The binder covers a patch of helices and loops on a restriction endonuclease from Bifidobacterium. The patch includes a stretch rich in polar side chains, a helix with small residues beside a tyrosine, and a loop carrying a tryptophan.

Target sequence: MSREPSEGLKAVVDERDNWSCVRCGVSLYATGGSRHHRQLRSQQPNPKLLNRPSNLILLCGSGSTGCHGWVHAHPAESYEQGWLVHGWDDPALIPVRYRIGDRFHTLLLDDEGNKEES

Starting minibinder: MTKKEIIELMEELFEGDGVDKEAMLKSEEDYRALIRSAVESPENSEETKEKFIELYNAIKEYLQ

Structure prediction before any mutation:
């Protein structure tokens, strides 16, 4: 049985990501979204490593819809853009492509809830 | 392995991950990427890695 991120961890991730979809940039204030595990449960079975800020990004939709569903349906590109992270990598060391407004950034995520240009 | 059996093994191995199983059966690049990530993950047991290798071979054979 996999464990879900805590409400506190979800709040850290949502605030870090400015309540916006990391992939497409749409605001999720009114509609909500979901928190995607960059390393999947099948690749990171340890719940302490699975549920940490560097391994979570806010995406529109749910696991089968929106950008969240898109990432699950396009693993090869998602690994290239950092929306998925290989099981042998550390999510805190793998840059992720963010859309912020009309610009794209390649950012590193730490486990304190920060993001930085890589 | 039949398509049904492959899907059942995917469900066993990717339970709760949201992986699009039909997409995996359409793209060698995509199923290879996911399965390699699981096989080479340092946190997975050898028994689990063997099941992912079985899945990889089954998908490869099914798509030939």
């Amino acid at each position: 049985m996999s464990r879900e991120p805590s409400e506190g961890l979800k709040a850290v991730v949502d605030e870090r990501d400015n309540w916006s979809c990391v992939r497409c940039g749409v605001s999720l204030y009114a509609t909500g979204g979901s928190r995607h595990h960059r390393q999947l449960r099948s690749q990171q079975p340890n719940p302490k490593l699975l549920n940490r800020p560097s391994n979570l990004i806010l995406l529109c939709g749910s696991g089968s819809t929106g950008c969240h569903g898109w990432v699950h349906a396009h693993p090869a590109e998602s690994y290239e853009q950092g929306w998925l992270v290989h099981g042998w990598d550390d999510p805190a060391l793998i840059p992720v492509r963010y859309r912020i407004g009309d610009r794209f950034h390649t950012l590193l995520l730490d486990d304190e809830g920060n993001k930085e240009e890589s | 392995m039949t398509k049904k059996e492959i899907i059942e093994l995917m469900e066993e191995l990717f339970e709760g991950d949201g992986v699009d199983k039909e997409a995996m059966l359409k793209s060698e690049e995509d199923y290879r990427a996911l399965i390699r990530s699981a096989v080479e993950s340092p946190e997975n047991s050898e028994e689990t890695k063997e099941k992912f290798i079985e899945l990889y071979n089954a998908i490869k054979e099914y798509l030939q």

The binder's third helix lies along target P75, A76, Y79 and W88, while the loops around binder D17 and S41 meet target L40 to P45. All structures and binding changes here are computed by a structure prediction model, and none is measured. Each candidate makes replacements in the parent, the best binder up to that point.

## Candidate 1

With S37→E and N44→I, the binder is much less likely to bind, by the model. In the parent, S37 hydrogen-bonds to the backbone of target G87, and N44 to that of target S42. The candidate cannot be placed reliably. Glutamate may be too long for the serine's site, and isoleucine's side chain cannot hydrogen-bond.

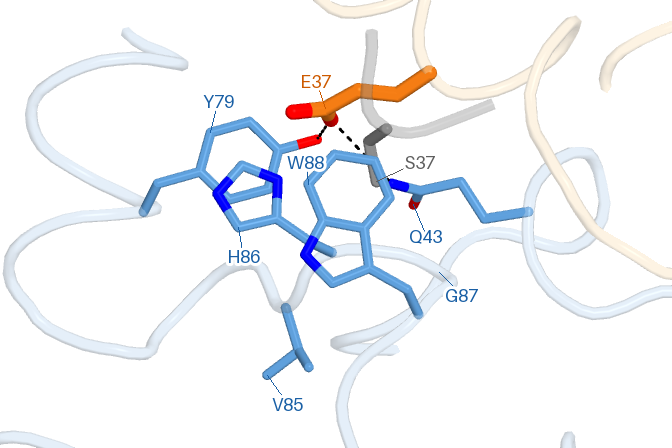
S37→E near target Q43, H86 and G87, with the old side chain gray, the new one orange and target residues blue. Only one of the repeated predictions is pictured each time, with dashes for its possible hydrogen bonds; the text follows the consensus of the predictions, so the two can differ.

## Candidate 2

E40→G and S41→N make binding much less likely in the model. Glycine gives up most of E40's contact with target W88, which binder P42 also loses. N41 keeps the serine's bond to the target Q43 backbone and adds one to G87. The glycine, which also tends to loosen helices, is the likelier cause.

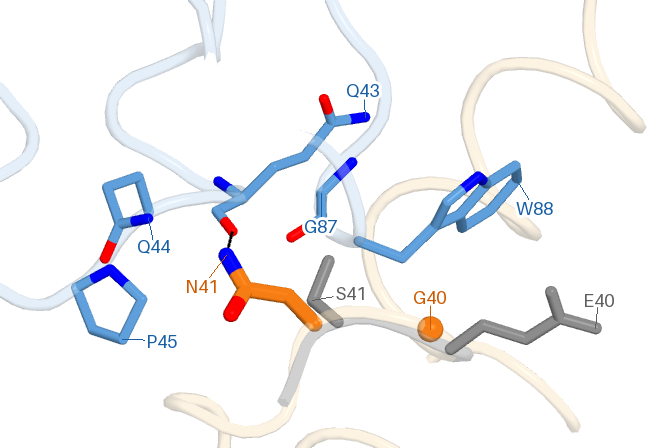
S41→N and E40→G with target Q43, G87 and W88.

## Candidate 3

The model rates E29→Y with N44→S as less likely to bind. The binder docks differently: position 29 leaves target A76 for G113 and N114, and S44 only grazes target E7, without the old bond to S42. Either replacement could drive the move.

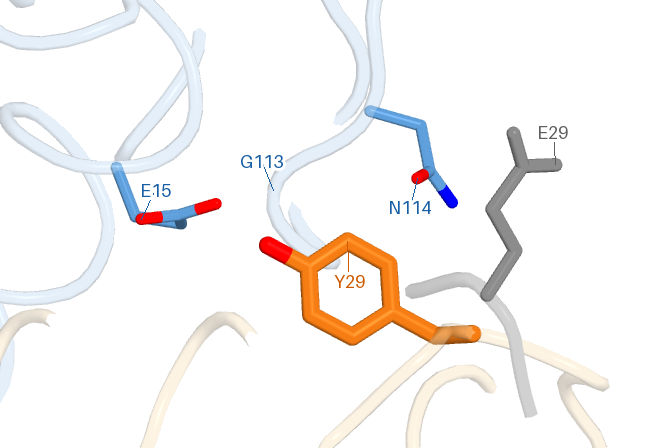
E29→Y near target G113 and N114, with the old binder laid onto the new pose.

## Candidate 4

A38→P and F52→Y leave the predicted chance of binding about the same. P38 sits closer against target S42 and Q43 than alanine does, and Y52 closer against S42. Binder L34, however, loses its backbone bond to target Q43 and its contact with Y79, so gains and losses may cancel. The parent is kept.

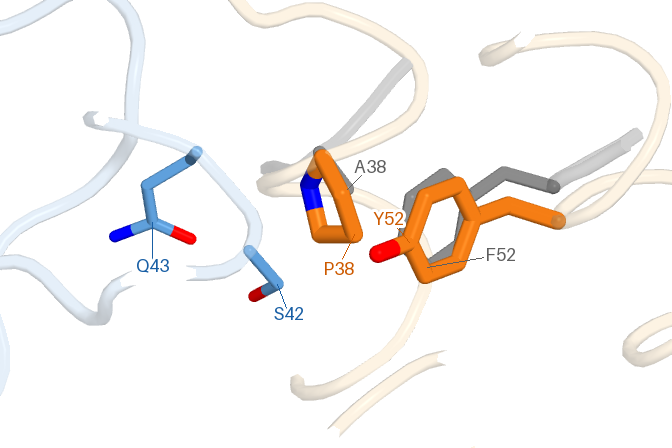
A38→P and F52→Y beside target S42 and Q43.

## Candidate 5

A binder carrying A33→F and E40→M is far less likely to bind, by the model. F33 keeps alanine's contact with target Y79 and adds A76, while M40 rests on target W88 as glutamate does. The contacts do not explain the drop.

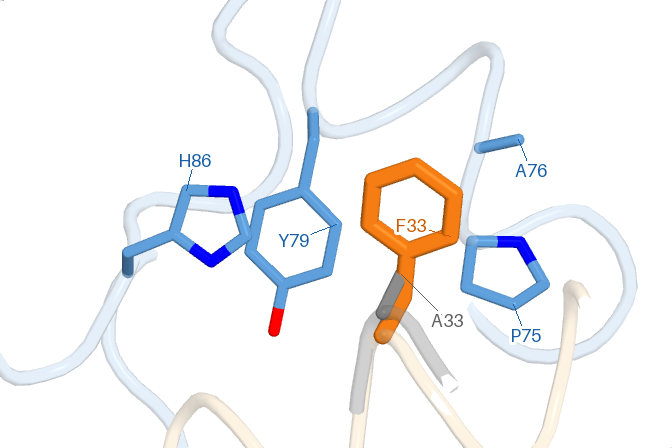
A33→F among target P75, A76, Y79 and H86.

## Candidate 6

D17→Q with D30→E sharply lowers the modelled likelihood of binding, and no dependable complex emerges. In the parent, loop residue D17 hydrogen-bonds to target S42 and the backbone of R41 and S42, while D30 bonds to the backbone of target A76. Both replacements add a carbon of length, which may overshoot these partners.

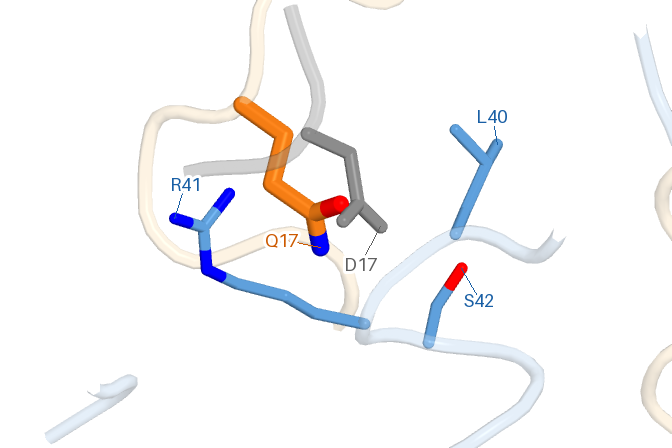
D17→Q by target L40, R41 and S42, with the candidate laid onto the parent's pose.

## Candidate 7

After L34→F and F52→M, the model finds binding much less likely. L34 lies against target P75 and Y79, and its backbone bonds to target Q43. F34 keeps P75 and reaches L40 but loses the others, suggesting that the ring fits poorly. Position 52 only brushes target S42 either way, though methionine could affect the binder's own fold.

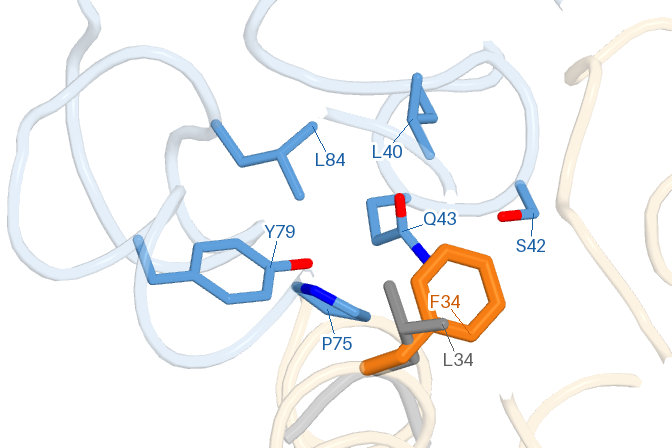
L34→F amid target L40, Q43, P75 and Y79.

## Candidate 8

E29→K and R36→W give a binder that is more likely to bind, by the model. K29 stays against target A76, and W36 has less contact with target W88 than arginine does. Nearby, binder M24 gains target A73, A33 gains A76 and S37 bonds to Q43, while L34 loses Y79 and S37 loses H86. Lysine may suit the neighbourhood of acidic target E77, though no salt bridge appears and neither replacement is isolated. This candidate becomes the parent.

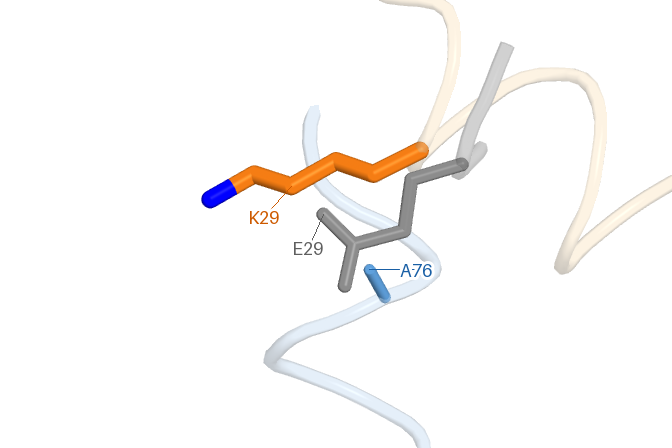
E29→K next to target A76.

## Candidate 9

With A33→K and S37→K, predicted binding is far less likely. The parent's A33 nestles against target A76 and Y79, and its S37 hydrogen-bonds to target Q43 and Y79. The model finds no convincing placement, perhaps because long, charged side chains crowd this closely fitting face of the helix.

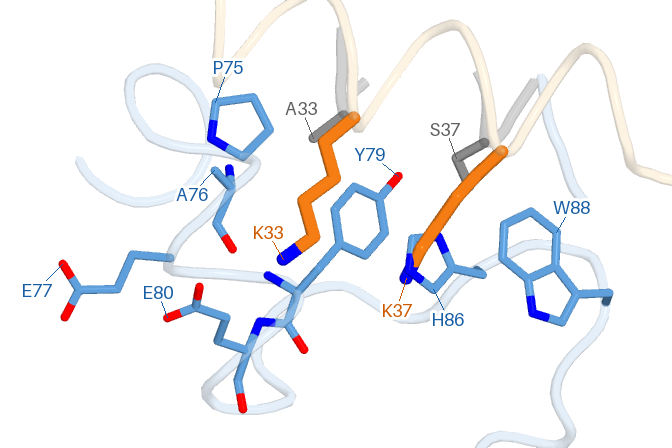
S37→K and A33→K near target A76, Y79 and H86, with the candidate laid onto the parent's pose.

## Candidate 10

D30→R and S41→R leave the binder much less likely to bind in the model, with its position unresolved. Aspartate can accept a hydrogen bond from the backbone of target A76, a role arginine's side chain cannot fill. Arginine is also probably too large for S41's place between target Q43 and G87.

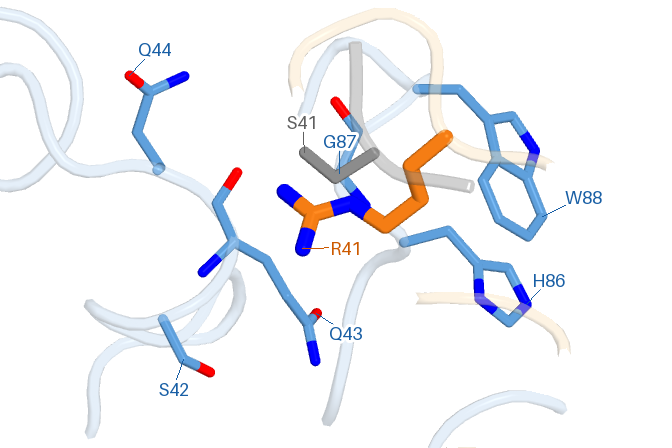
S41→R near target Q43 and G87, with the candidate laid onto the parent's pose.

## Candidate 11

For F14→M with L34→R, the modelled chance of binding falls steeply. The parent sets F14 against target S42 and L34 against target P75, whereas the candidate has no trustworthy docking. Putting a charge against the nonpolar proline ring is a plausible cost, though losing the phenylalanine may also matter.

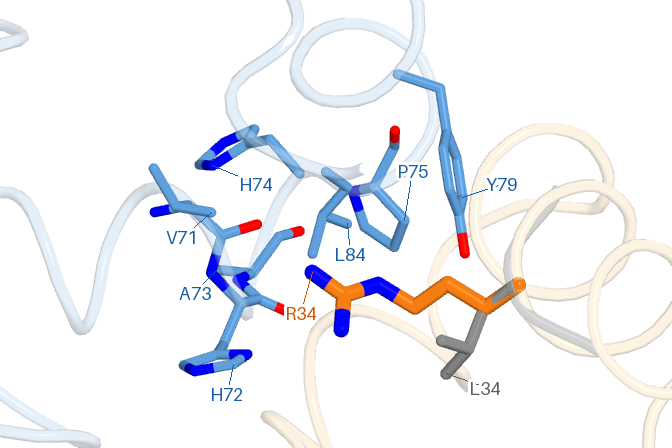
L34→R near target H74, P75 and Y79, with the candidate laid onto the parent's pose.

## Candidate 12

E15→T plus S41→K is much less likely to bind, by the model, which cannot settle on a complex. E15 only skims target R3, whereas S41 bonds to the target Q43 backbone. Suspicion therefore falls on the lysine, which is long and positive like the arginine tried there.

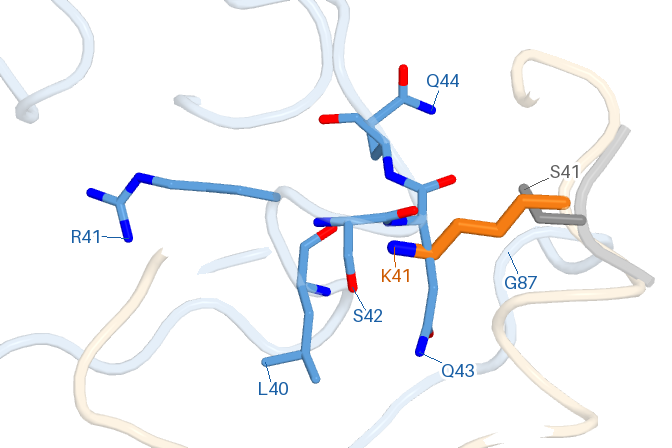
S41→K near target Q43 and G87, with the candidate laid onto the parent's pose.

## Candidate 13

V19→S and A33→E make the binder far less likely to bind in the prediction. S19, like valine, has only slight contact with the target. E33 keeps target Y79 and gains a hydrogen bond to H86 but loses A76, while binder M24 and D30 lose target A73 and H74. The larger side chain may push the binder out of its close fit.

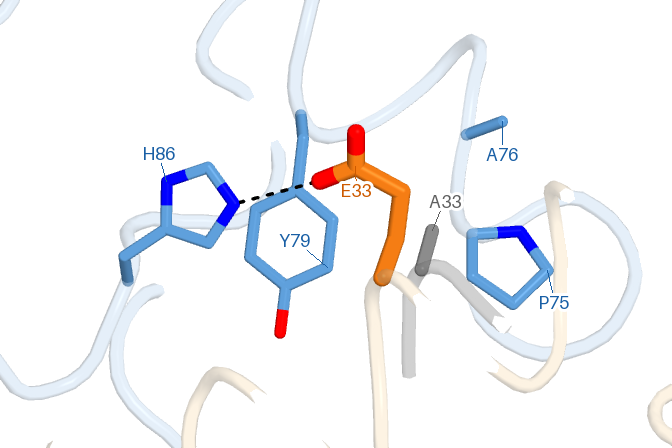
A33→E with target P75, A76, Y79 and H86.

## Candidate 14

The model judges E15→P with N44→L much less likely to bind. The binder shifts, leaving P15 faintly touching target D90 and L93. L44 lies against target W88 in place of asparagine's bond to the S42 backbone. Losing that polar link could be responsible, as could proline reshaping its loop.

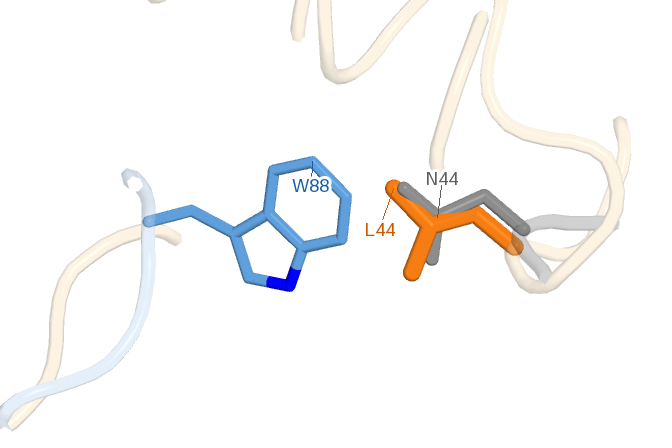
N44→L beside target W88, with the old binder laid onto the new pose.

## Candidate 15

Under M24→F and D30→K, binding becomes far less likely, by the model. In the parent, these positions cover target A73 to A76. The binder now sits elsewhere, with F24 against target V12 and K30 bonding to target N114 and the E112 backbone. Like arginine, lysine cannot stand in for aspartate's bond to A76, which may explain the move.

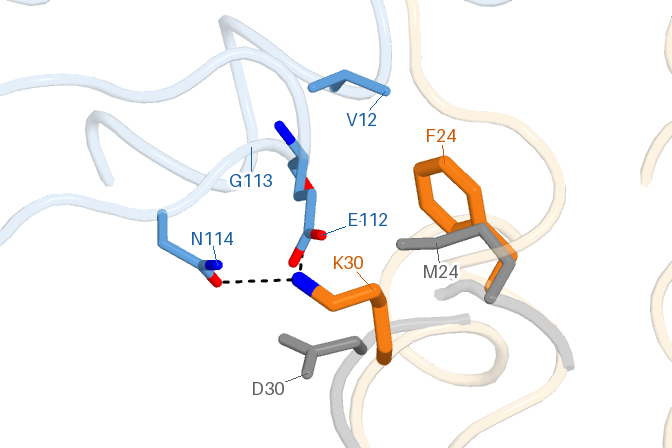
D30→K and M24→F near target V12, E112 and N114, with the old binder laid onto the new pose.

## Candidate 16

D17→S together with S37→L greatly reduces the predicted likelihood of binding, and the docking is uncertain. Serine probably cannot reproduce D17's bonds to target R41 and S42. Leucine adds bulk and removes the hydroxyl through which S37 bonds to target Q43 and Y79.

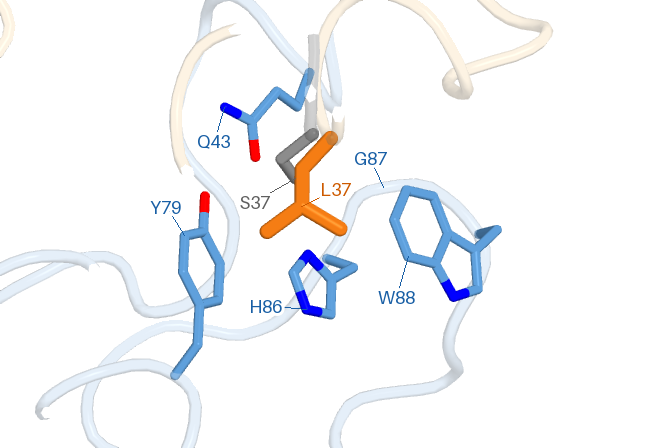
S37→L near target Q43, Y79 and H86, with the candidate laid onto the parent's pose.

## Candidate 17

With D17→N and V19→F, the model considers the binder much less likely to bind. N17 bonds to target H72 instead of R41 and S42, and F19 only grazes target G63. Binder G16 also loses its backbone bond to R41, and D20 and A23 leave target A73. Asparagine is close to aspartate in size, so the charge may matter, although F19 could also displace the loop.

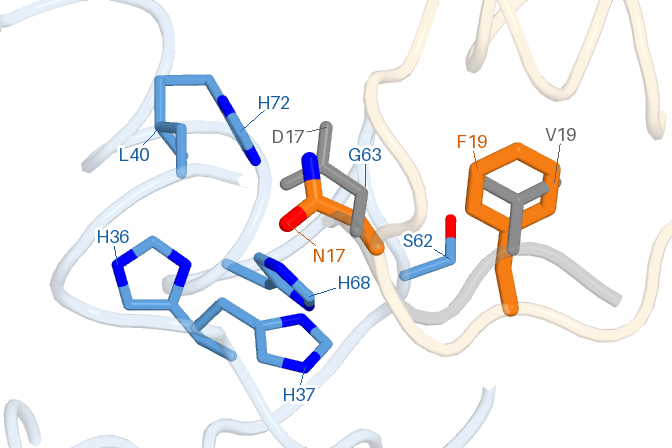
D17→N and V19→F near target L40, G63 and H72, with the old binder laid onto the new pose.

## Candidate 18

S41→N and E43→Q make the binder more likely to bind, by the model. N41 keeps the bond to the target Q43 backbone and adds one to its side chain. Binder Q43 stays against target P45 and now bonds to the backbone of target Q43 and G87, plausibly because an amide can donate hydrogen bonds where glutamate cannot. Binder N44 also bonds to target Q43, though F14, D17 and A33 lose some packing. S41→N fares badly alongside E40→G in candidate 2, so its own share is unclear. Both replacements pass into the new parent.

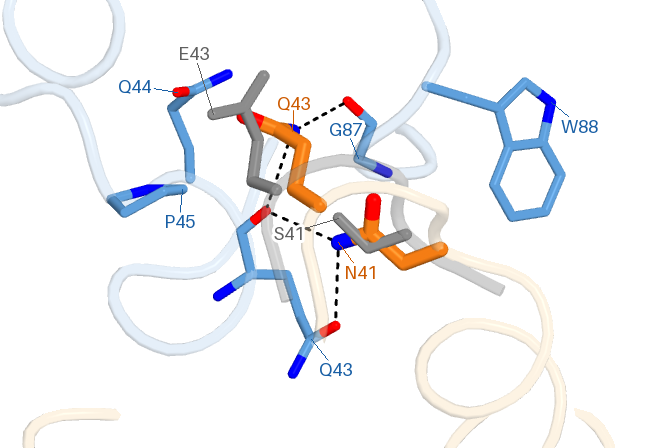
E43→Q and S41→N with target Q43, P45 and G87.

## Candidate 19

V19→A with L34→T is far less likely to bind, according to the model. Position 19 remains marginal to target H72, but the shorter threonine hardly reaches target P75. Binder M24 loses target A73, and N41 and N44 lose bonds to target Q43, although D17 and S37 gain hydrogen bonds. Losing leucine's nonpolar contact may unsettle the wider interface.

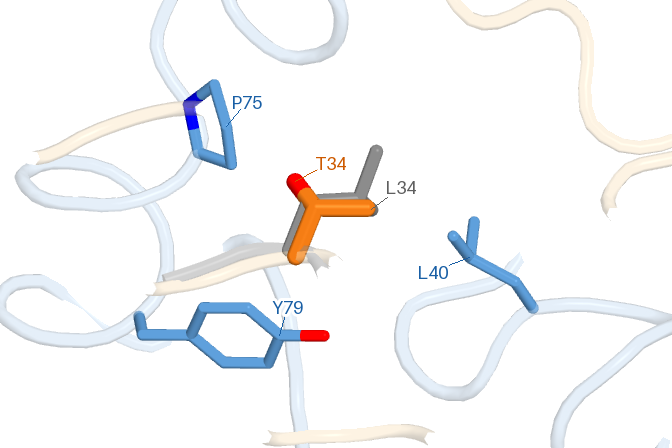
L34→T near target L40, P75 and Y79.

## What the target favors

The best design is candidate 18, which carries E29→K, R36→W, S41→N and E43→Q. The model rates it far more likely to bind than the starting binder and is confident in its interface.

Final sequence: MTKKEIIELMEELFEGDGVDKEAMLKSEKDYRALIWSAVENPQNSEETKEKFIELYNAIKEYLQ

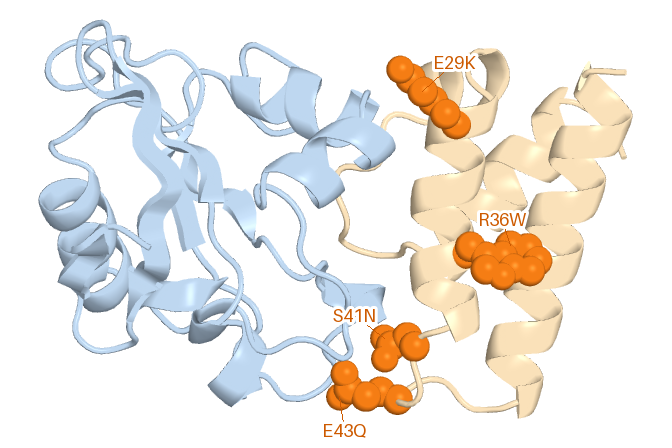
The final complex, with the target pale blue, the binder pale orange and side chains that differ from the start as orange spheres.

Because replacements come in pairs, preferences at single positions are inferences. The predictions favor aspartate at binder positions 17 and 30, accepting hydrogen bonds from the backbone of target R41 and S42, and of A76, respectively. They favor amides at binder positions 41, 43 and 44, gathered around target Q43 and G87.

Along target A73 to Y79, they favor a close fit from binder M24, a small A33, an aliphatic L34 against the proline, and a small, hydrogen-bonding S37. Binder E40 and P42 cover target W88. K29 and W36 are favored as a pair, for reasons the contacts leave open.

The predictions argue against larger side chains at binder positions 33 and 37, long positive ones at 30 and 41, nonpolar ones at 44, and the replacements tried for D17, L34 and E40. An added contact or hydrogen bond is not enough when the existing ones are disturbed.